# Minibinder design against a SLAP domain-containing protein

The target was a SLAP domain-containing protein from Bacillaceae, possibly just one domain of it. The site combined a helix-and-loop stretch near its N-terminus with the face of the neighbouring strands.

Target sequence: MQRLVLEEAWDRTISQKDREEIERIFQDVVLNLNMGVTFTTVRIAVNHKDERLVTSIIHNRTEQTLIFENTTLEIWVGDNRLAKHTFTYPTLQVPPKTSVPWTFIFPETIELPTNHATLKLKKEK

Starting minibinder, 63 residues: MRKFDLSIYTTEELEIMLEDFSELQSDYFWDEISAPPAEPSEEFEFILDFVFSAEEELERRRQ

This is the structural model for those sequences.
């Protein structure tokens, strides 16, 4: 059974309203998750440093712990890939059958629509 | 953890304050914590302490 888990700093500091919003988004998709690793977009924002913040729930439906070491993610709107970036997050581990919200920081050089972009893991050949 | 003297506020005042501080908590969370690397600022720790204290006091008043 897929479960939603918040990273420790998130769990300690997130407001009840934001927690409930993330929980609702997760419940809305959990029964229809594709196999493998997928993402559900929660929020897209720009911070005061002009960085593009893409918050997604990471869904790991595999039997292996997912890590982010030199891991390339792509941003898509419909059939159009708008950007890609490679991430290393040493403390991020997503166990099997686990969903974890996380914010991915993309360089300011890309223009993002605010509400229709999705993340995809770039497959290795 | 900071201590607050919340006895000086009515329940209605405290509820309004809690709602306002919860909105600040959300703003600070998204700005400081959601994106790595993250540690709360002194301002955010104050907000968190207030929210915790207000929630405890309102629960106490309901008993």
């Amino acid at each position: 059974m897929q479960r939603l888990v918040l990273e420790e700093a998130w769990d300690r500091t997130i407001s009840q309203k934001d927690r409930e919003e993330i929980e609702r988004i997760f419940q809305d998709v959990v029964l229809n998750l594709n196999m493998g690793v997928t993402f559900t977009t929660v929020r897209i924002a720009v911070n005061h440093k002009d960085e593009r913040l893409v918050t997604s729930i990471i869904h790991n439906r595999t039997e292996q712990t997912l890590i982010f070491e030199n891991t390339t993610l792509e941003i898509w709107v419909g059939d159009n890939r708008l950007a890609k970036h490679t991430f290393t997050y040493p403390t991020l581990q997503v166990p099997p059958k686990t969903s974890v919200p996380w914010t991915f920081i993309f360089p300011e050089t890309i223009e993002l629509p605010t509400n229709h972009a999705t993340l995809k893991l770039k497959k290795e050949k | 953890m900071r201590k607050f003297d919340l006895s000086i506020y009515t329940t209605e005042e405290l509820e309004i304050m809690l709602e306002d501080f919860s909105e600040l908590q959300s703003d600070y969370f998204w700005d400081e914590i959601s994106a790595p690397p993250a540690e709360p600022s002194e301002e955010f720790e104050f907000i968190l302490d207030f929210v915790f204290s207000a929630e405890e006091e309102l629960e106490r008043r309901r008993q």

All structures and binding changes here were computed, not measured, and reflect how a model judged each variant's predicted interface. Each trial was made on, and compared with, the best design so far, called the parent.

## The binder's helices and target Trp10 to Asp18

Trial 1 made the replacement p.Phe44Arg, and predicted binding was reduced. Phe44, in the binder's second helix, had rested against target Thr13, and arginine still did. However, binder Ile33 lost target Ala9 and Thr13, while binder Ser34 traded target Trp10 for Leu53. A charged chain in place of the ring may have unsettled the neighbouring helix.

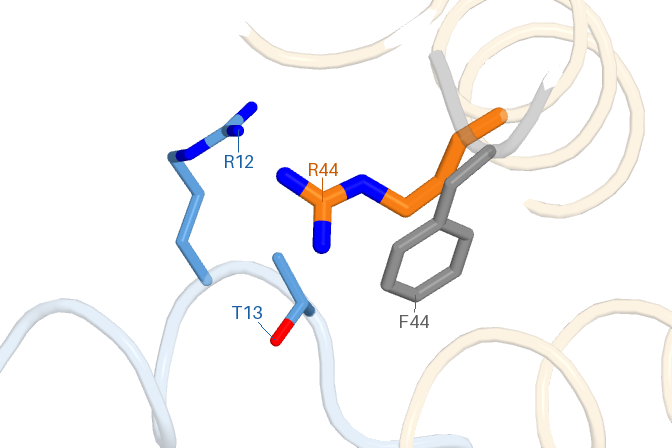
The replacement p.Phe44Arg, with the old side chain gray, the new one orange, and target Arg12 and Thr13 blue. Only one of the repeated predictions is pictured each time, with dashes for its possible hydrogen bonds; the discussion ignores those that don't recur across predictions.

In trial 2, p.Phe29Met + p.Leu48Met greatly reduced predicted binding. Phe29, in the binder's first helix, had covered target Trp10, Thr13 and Ile14, and Leu48 had met Thr13 from the second. The variant could not be placed reliably. Methionine is nonpolar but flexible, so shape may have mattered, though either replacement could have been responsible.

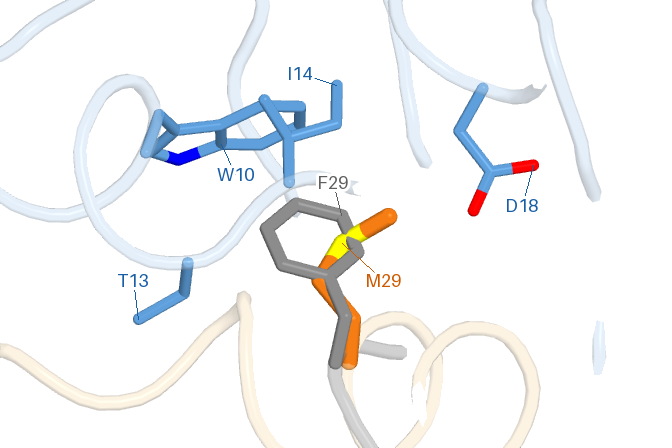
Binder p.Phe29Met beside target Trp10, Thr13, Ile14 and Asp18.

Trial 3, p.Gln25Arg + p.Phe29Arg, also left predicted binding sharply reduced. Binder Gln25 had hydrogen-bonded to the backbone of target Thr13 and Ile14 and leaned on Ser15. No dependable complex emerged. The long, charged arginines probably imitated neither that compact amide nor the flat ring one turn away.

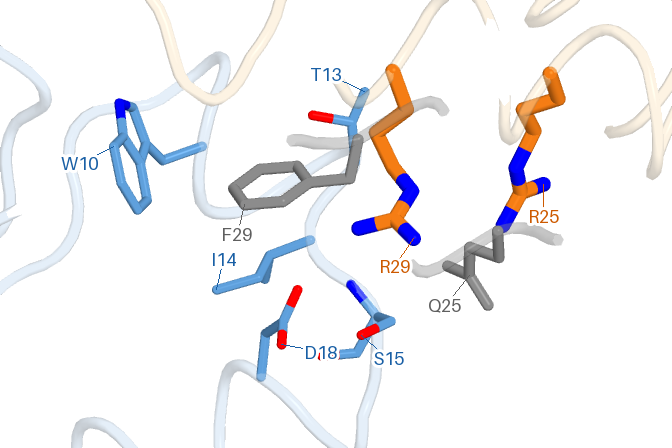
Binder p.Gln25Arg + p.Phe29Arg near target Trp10, Thr13, Ile14 and Ser15.

With p.Gln25Phe alone in trial 4, predicted binding was greatly reduced. The binder's position became uncertain, so no new contacts could be read. A phenyl ring cannot make glutamine's hydrogen bonds, which suggests that the target's exposed backbone needed a polar partner.

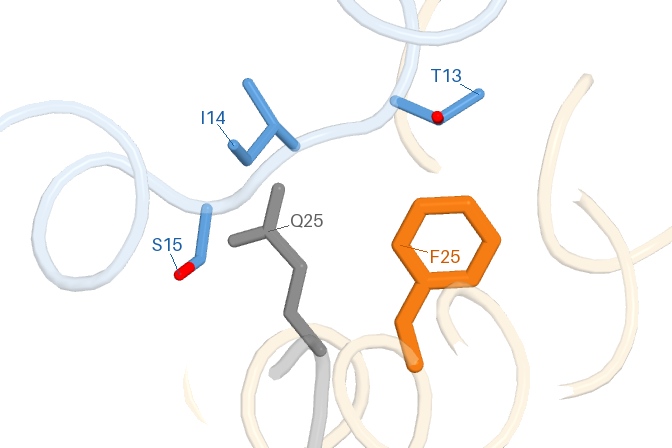
Binder p.Gln25Phe against target Thr13, Ile14 and Ser15.

Trial 5 combined p.Ser26Tyr + p.Phe44His and strongly reduced predicted binding. Binder Ser26 had hydrogen-bonded to target Asp18. Tyrosine carries its hydroxyl much farther out, and histidine offers target Thr13 a more polar ring than phenylalanine. Without a trustworthy structure, both remained possible causes.

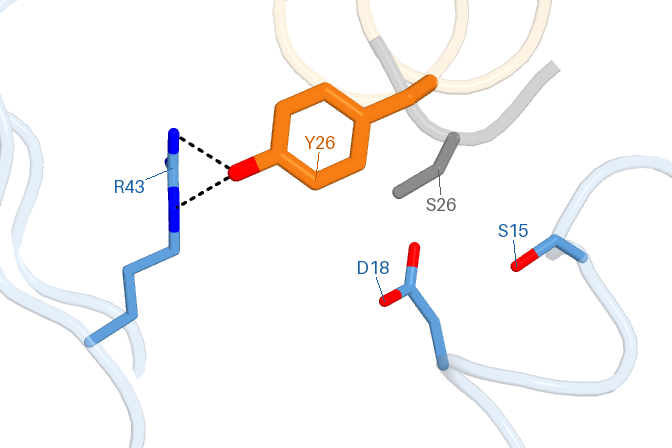
Binder p.Ser26Tyr with target Ser15, Asp18 and Arg43.

After p.Phe29Tyr + p.Asp31His in trial 6, predicted binding was much reduced. Binder Asp31 had only grazed target His48, whereas Phe29 was central to the interface. Burying an extra hydroxyl could have been costly, but the variant had no convincing placement, and losing the aspartate's charge might also have mattered.

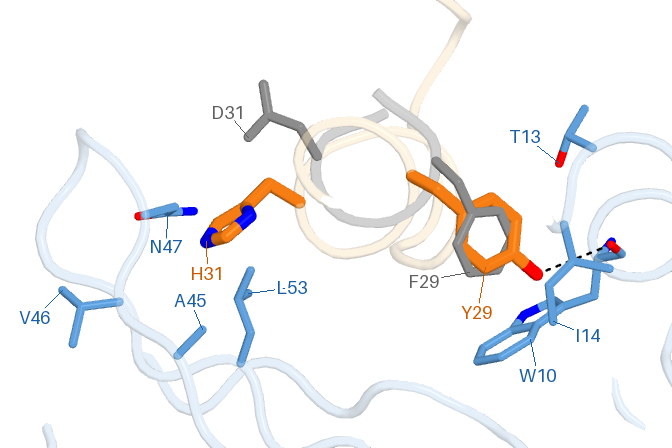
Binder p.Phe29Tyr + p.Asp31His among target residues including Trp10, Thr13, Ile14 and Asn47.

Trial 7 introduced p.Glu45His + p.Leu48Val, with a large reduction in predicted binding. In the binder's second helix, Glu45 had formed a salt bridge with target Arg12, and Leu48 had reached Thr13. Neither new residue kept a consistent contact, and binder Pro36 lost target Trp102. Histidine lacks the negative charge, and valine was presumably too short.

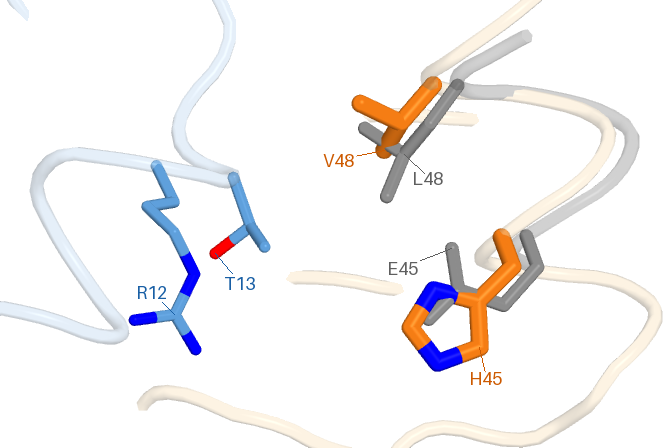
Binder p.Glu45His + p.Leu48Val opposite target Arg12 and Thr13.

In trial 8, p.Phe29Ile by itself greatly reduced predicted binding. The parent's packing on target Trp10, Thr13 and Ile14 gave way to an ill-defined complex. Hydrophobicity was apparently not enough, since isoleucine branches close to the backbone and lacks a broad, flat face.

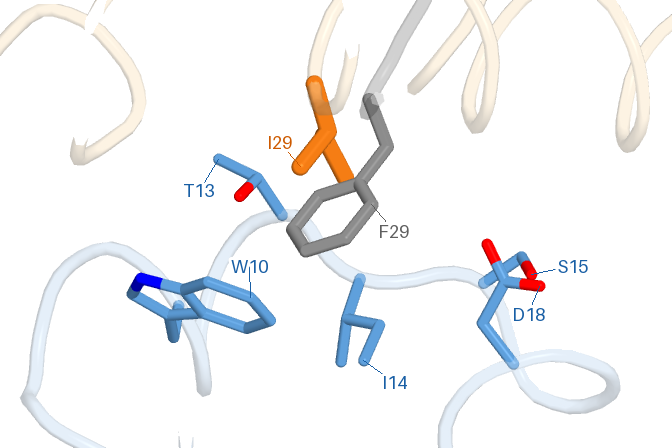
Binder p.Phe29Ile with target Trp10, Thr13, Ile14, Ser15 and Asp18.

Trial 9 paired p.Phe29Met + p.Phe44Trp, and predicted binding was heavily reduced. Both binder phenylalanines had touched target Thr13, and the variant found no reliable seat. The result fitted a need for phenylalanine at position 29, although the bulkier ring at 44 could have done harm too.

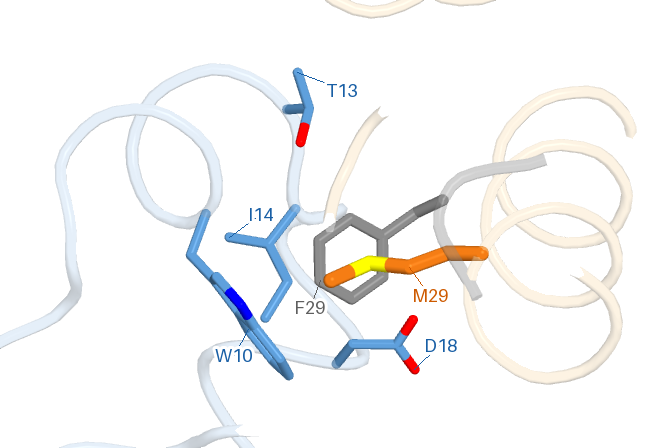
Binder p.Phe29Met facing target Trp10, Thr13, Ile14 and Asp18.

With p.Gln25Ala + p.Ile33Met in trial 10, predicted binding was again greatly reduced. Binder Ala25 lost the bonds to the target backbone, and Met33 reached only target Thr13, where isoleucine had also covered Ala9. Binder Pro36 and Glu45 parted from target Tyr89 and Arg12, respectively. The missing amide was a plausible cause, as in trial 4, but it was not isolated here.

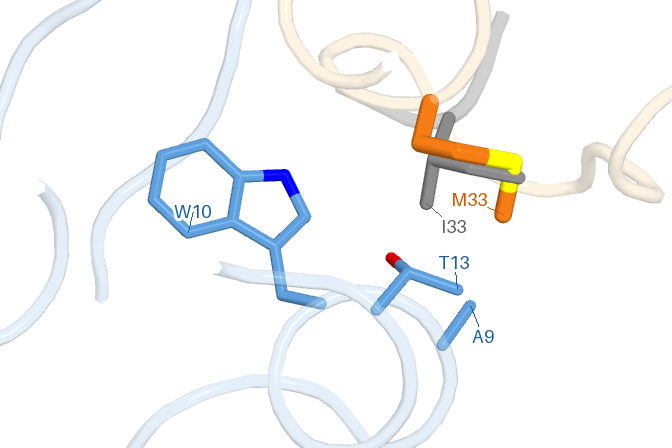
Binder p.Ile33Met beside target Ala9, Trp10 and Thr13.

## The target's strands and the adjoining Trp10 patch

Trial 11 made p.Pro36Tyr, and predicted binding was improved. Pro36, in the loop between the binder's helices, had lain against target Tyr89 and Trp102. Tyrosine instead hydrogen-bonded to target Glu51 and rested on Ile105, while binder Pro37 took over the Trp102 contact. A ring tipped with a hydroxyl seemed to suit this mix of nonpolar and acidic groups, even though the backbone of binder Ser34 lost its bond to target Thr103. This variant became the parent.

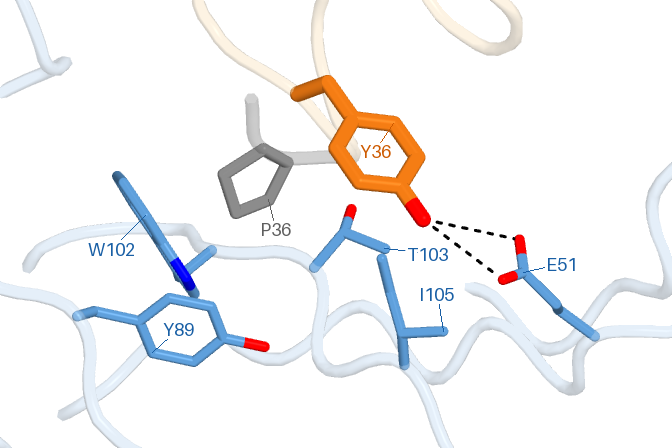
Binder p.Pro36Tyr with target Glu51, Tyr89, Trp102, Thr103 and Ile105.

In trial 12, p.Trp30Arg + p.Leu48Glu sharply reduced predicted binding. Binder Trp30 had spanned target Trp10, Asp18, Arg43 and Thr55, hydrogen-bonding to Asp18. No credible arrangement remained. Arginine could in principle pair with the aspartate, but it lacks the broad ring and would bring positive charge near target Arg43. Glutamate also put a charge where leucine had packed, so the blame could not be divided.

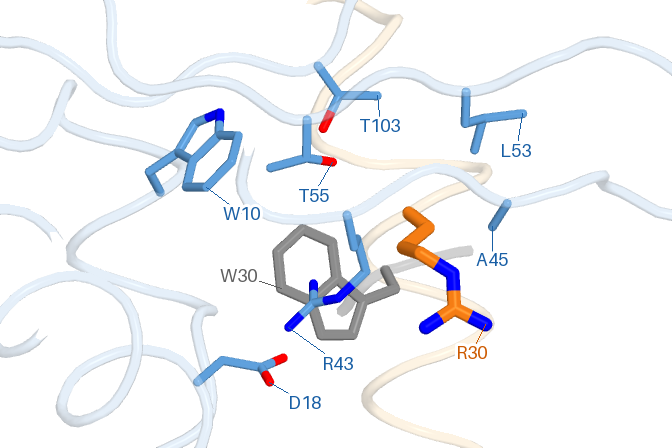
Binder p.Trp30Arg among target residues including Trp10, Asp18, Arg43 and Thr55.

Trial 13, p.Phe29Ile + p.Phe44Ile, greatly reduced predicted binding. It removed both binder rings from around target Thr13 and left the docking uncertain. Isoleucine at 29 had been damaging alone in the earlier parent, so this said little about position 44.

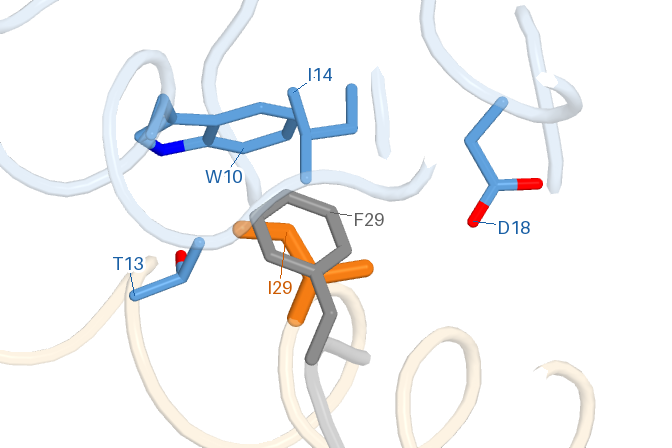
Binder p.Phe29Ile near target Trp10, Thr13, Ile14 and Asp18.

With p.Ser34Ala in trial 14, predicted binding was essentially unchanged. In this parent, Ser34 at the end of the first helix touched target Trp10 and hydrogen-bonded to Thr103. Alanine kept only the Trp10 contact, suggesting that the bond contributed little on balance. Serine was retained.

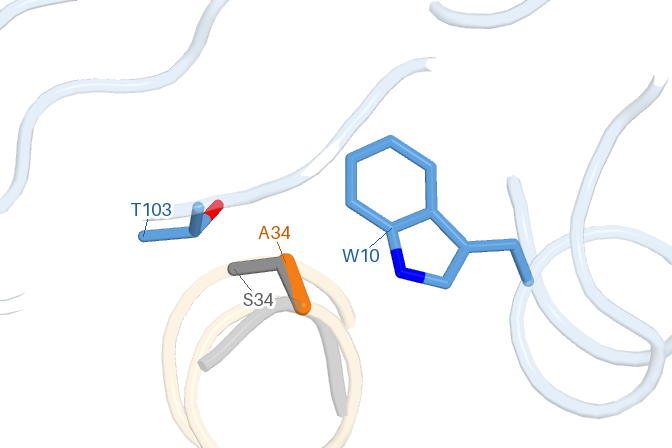
Binder p.Ser34Ala with target Trp10 and Thr103.

Trial 15 tested p.Phe29Asn, and predicted binding was strongly reduced. A small polar amide replaced the ring that had covered target Trp10, Thr13 and Ile14, and the complex could not be modelled with confidence. Like isoleucine, asparagine probably failed to fill that space properly.

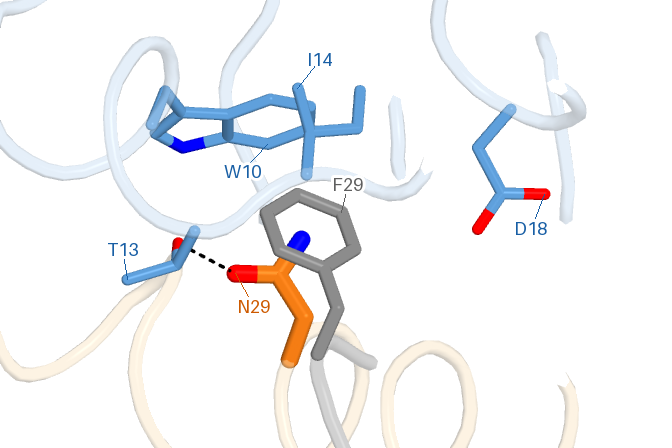
Binder p.Phe29Asn beside target Trp10, Thr13, Ile14 and Asp18.

## The binder's connecting loop and first helix

In trial 16, p.Glu39Gln left predicted binding about unchanged. This binder loop residue only brushed target Arg12, whether as the acid or as the neutral amide, so its charge apparently counted for little in this parent. The replacement was not kept.

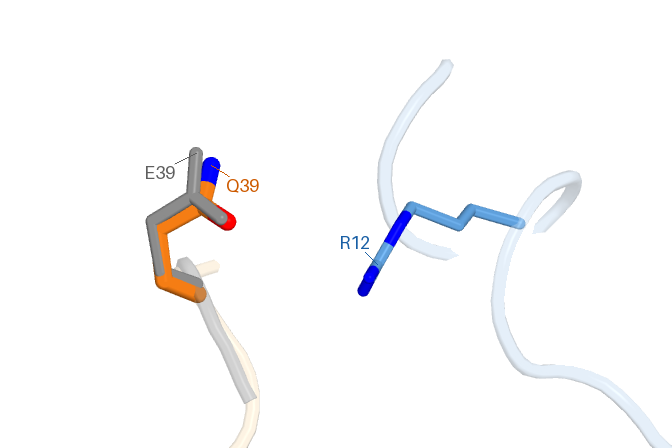
Binder p.Glu39Gln near target Arg12.

Trial 17 combined p.Ala35Pro + p.Ala38Gly and improved predicted binding. Binder Ala35 had touched target Ile105, and proline reached both Ile105 and Leu53. Binder position 38 stayed peripheral, skimming target Ala9 before and Ala9 and Arg12 afterward. Proline may have added nonpolar surface and stiffened the loop, while glycine may have eased a turn, but neither was tried alone. Both were carried into the new parent.

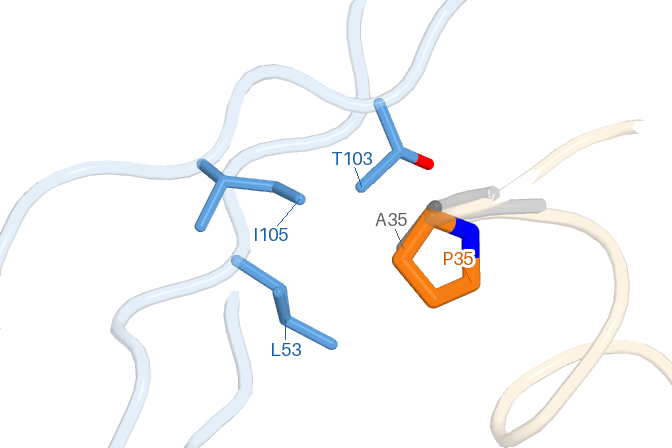
Binder p.Ala35Pro against target Leu53, Thr103 and Ile105.

After p.Ile16Val + p.Ser34Ala in trial 18, predicted binding was effectively unchanged. Binder position 16, in the first helix, had no lasting target contact with either side chain. Ala34 again kept target Trp10 and gave up the bond to Thr103. The parent stayed as it was.

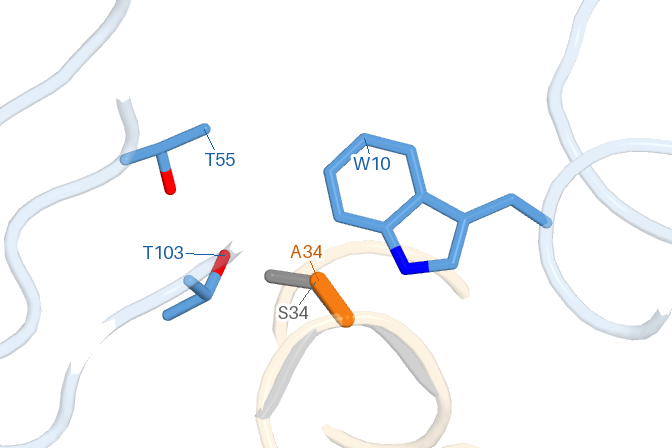
Binder p.Ser34Ala beside target Trp10, Thr55 and Thr103.

Trial 19 made p.Ser22Gly + p.Ser34Ala, with predicted binding roughly unchanged. Binder position 22 was only in glancing contact with target Ser15 either way, and Ala34 behaved as before. Binder Glu23 gained a salt bridge to target Lys17 without an evident net benefit. Neither replacement was kept.

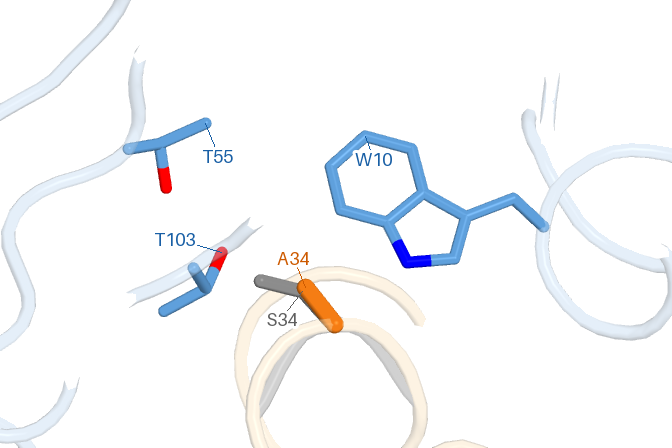
Binder p.Ser34Ala with target Trp10, Thr55 and Thr103.

## The whole interface

The best design carried p.Ala35Pro + p.Pro36Tyr + p.Ala38Gly. Its predicted binding was greatly improved over the start, and its interface was modelled with confidence. In that complex, target Arg12 formed its salt bridge with binder Glu39 instead of Glu45.

Final sequence: MRKFDLSIYTTEELEIMLEDFSELQSDYFWDEISPYPGEPSEEFEFILDFVFSAEEELERRRQ

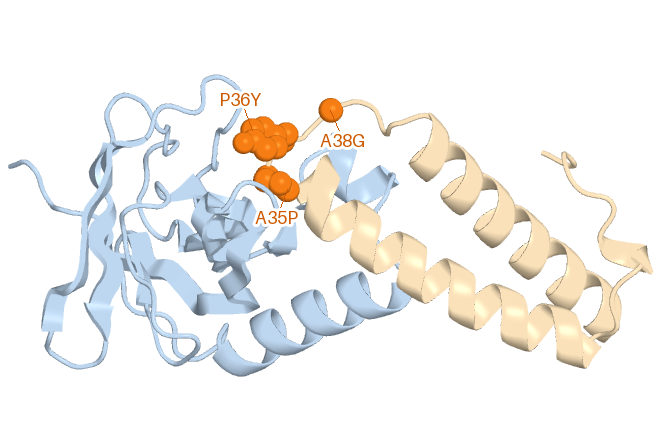
The final complex, with the target pale blue, the binder pale orange, and side chains that differ from the start as orange spheres.

The predictions favored a binder whose first helix offered Gln25 to the backbone of target Thr13 and Ile14, and Phe29 to the patch beside target Trp10. Single replacements supported both. Within the same helix, the small hydroxyl of Ser26 and the indole of Trp30 served target Asp18, and Ile33 added nonpolar packing, though these were changed only in pairs. From the second helix, nonpolar Phe44 and Leu48 completed the cover over target Thr13.

The predicted gains came from the binder's loop: Tyr36 toward target Glu51 and Ile105, and Pro35, introduced with Gly38, against target Leu53 and Ile105. Binder Pro37 covered target Trp102, while position 34 accepted serine or alanine. The predictions argued against removing the amide at binder position 25, replacing phenylalanine at 29 even with another hydrophobic residue, or putting charges into the packing around target Trp10 and Thr13.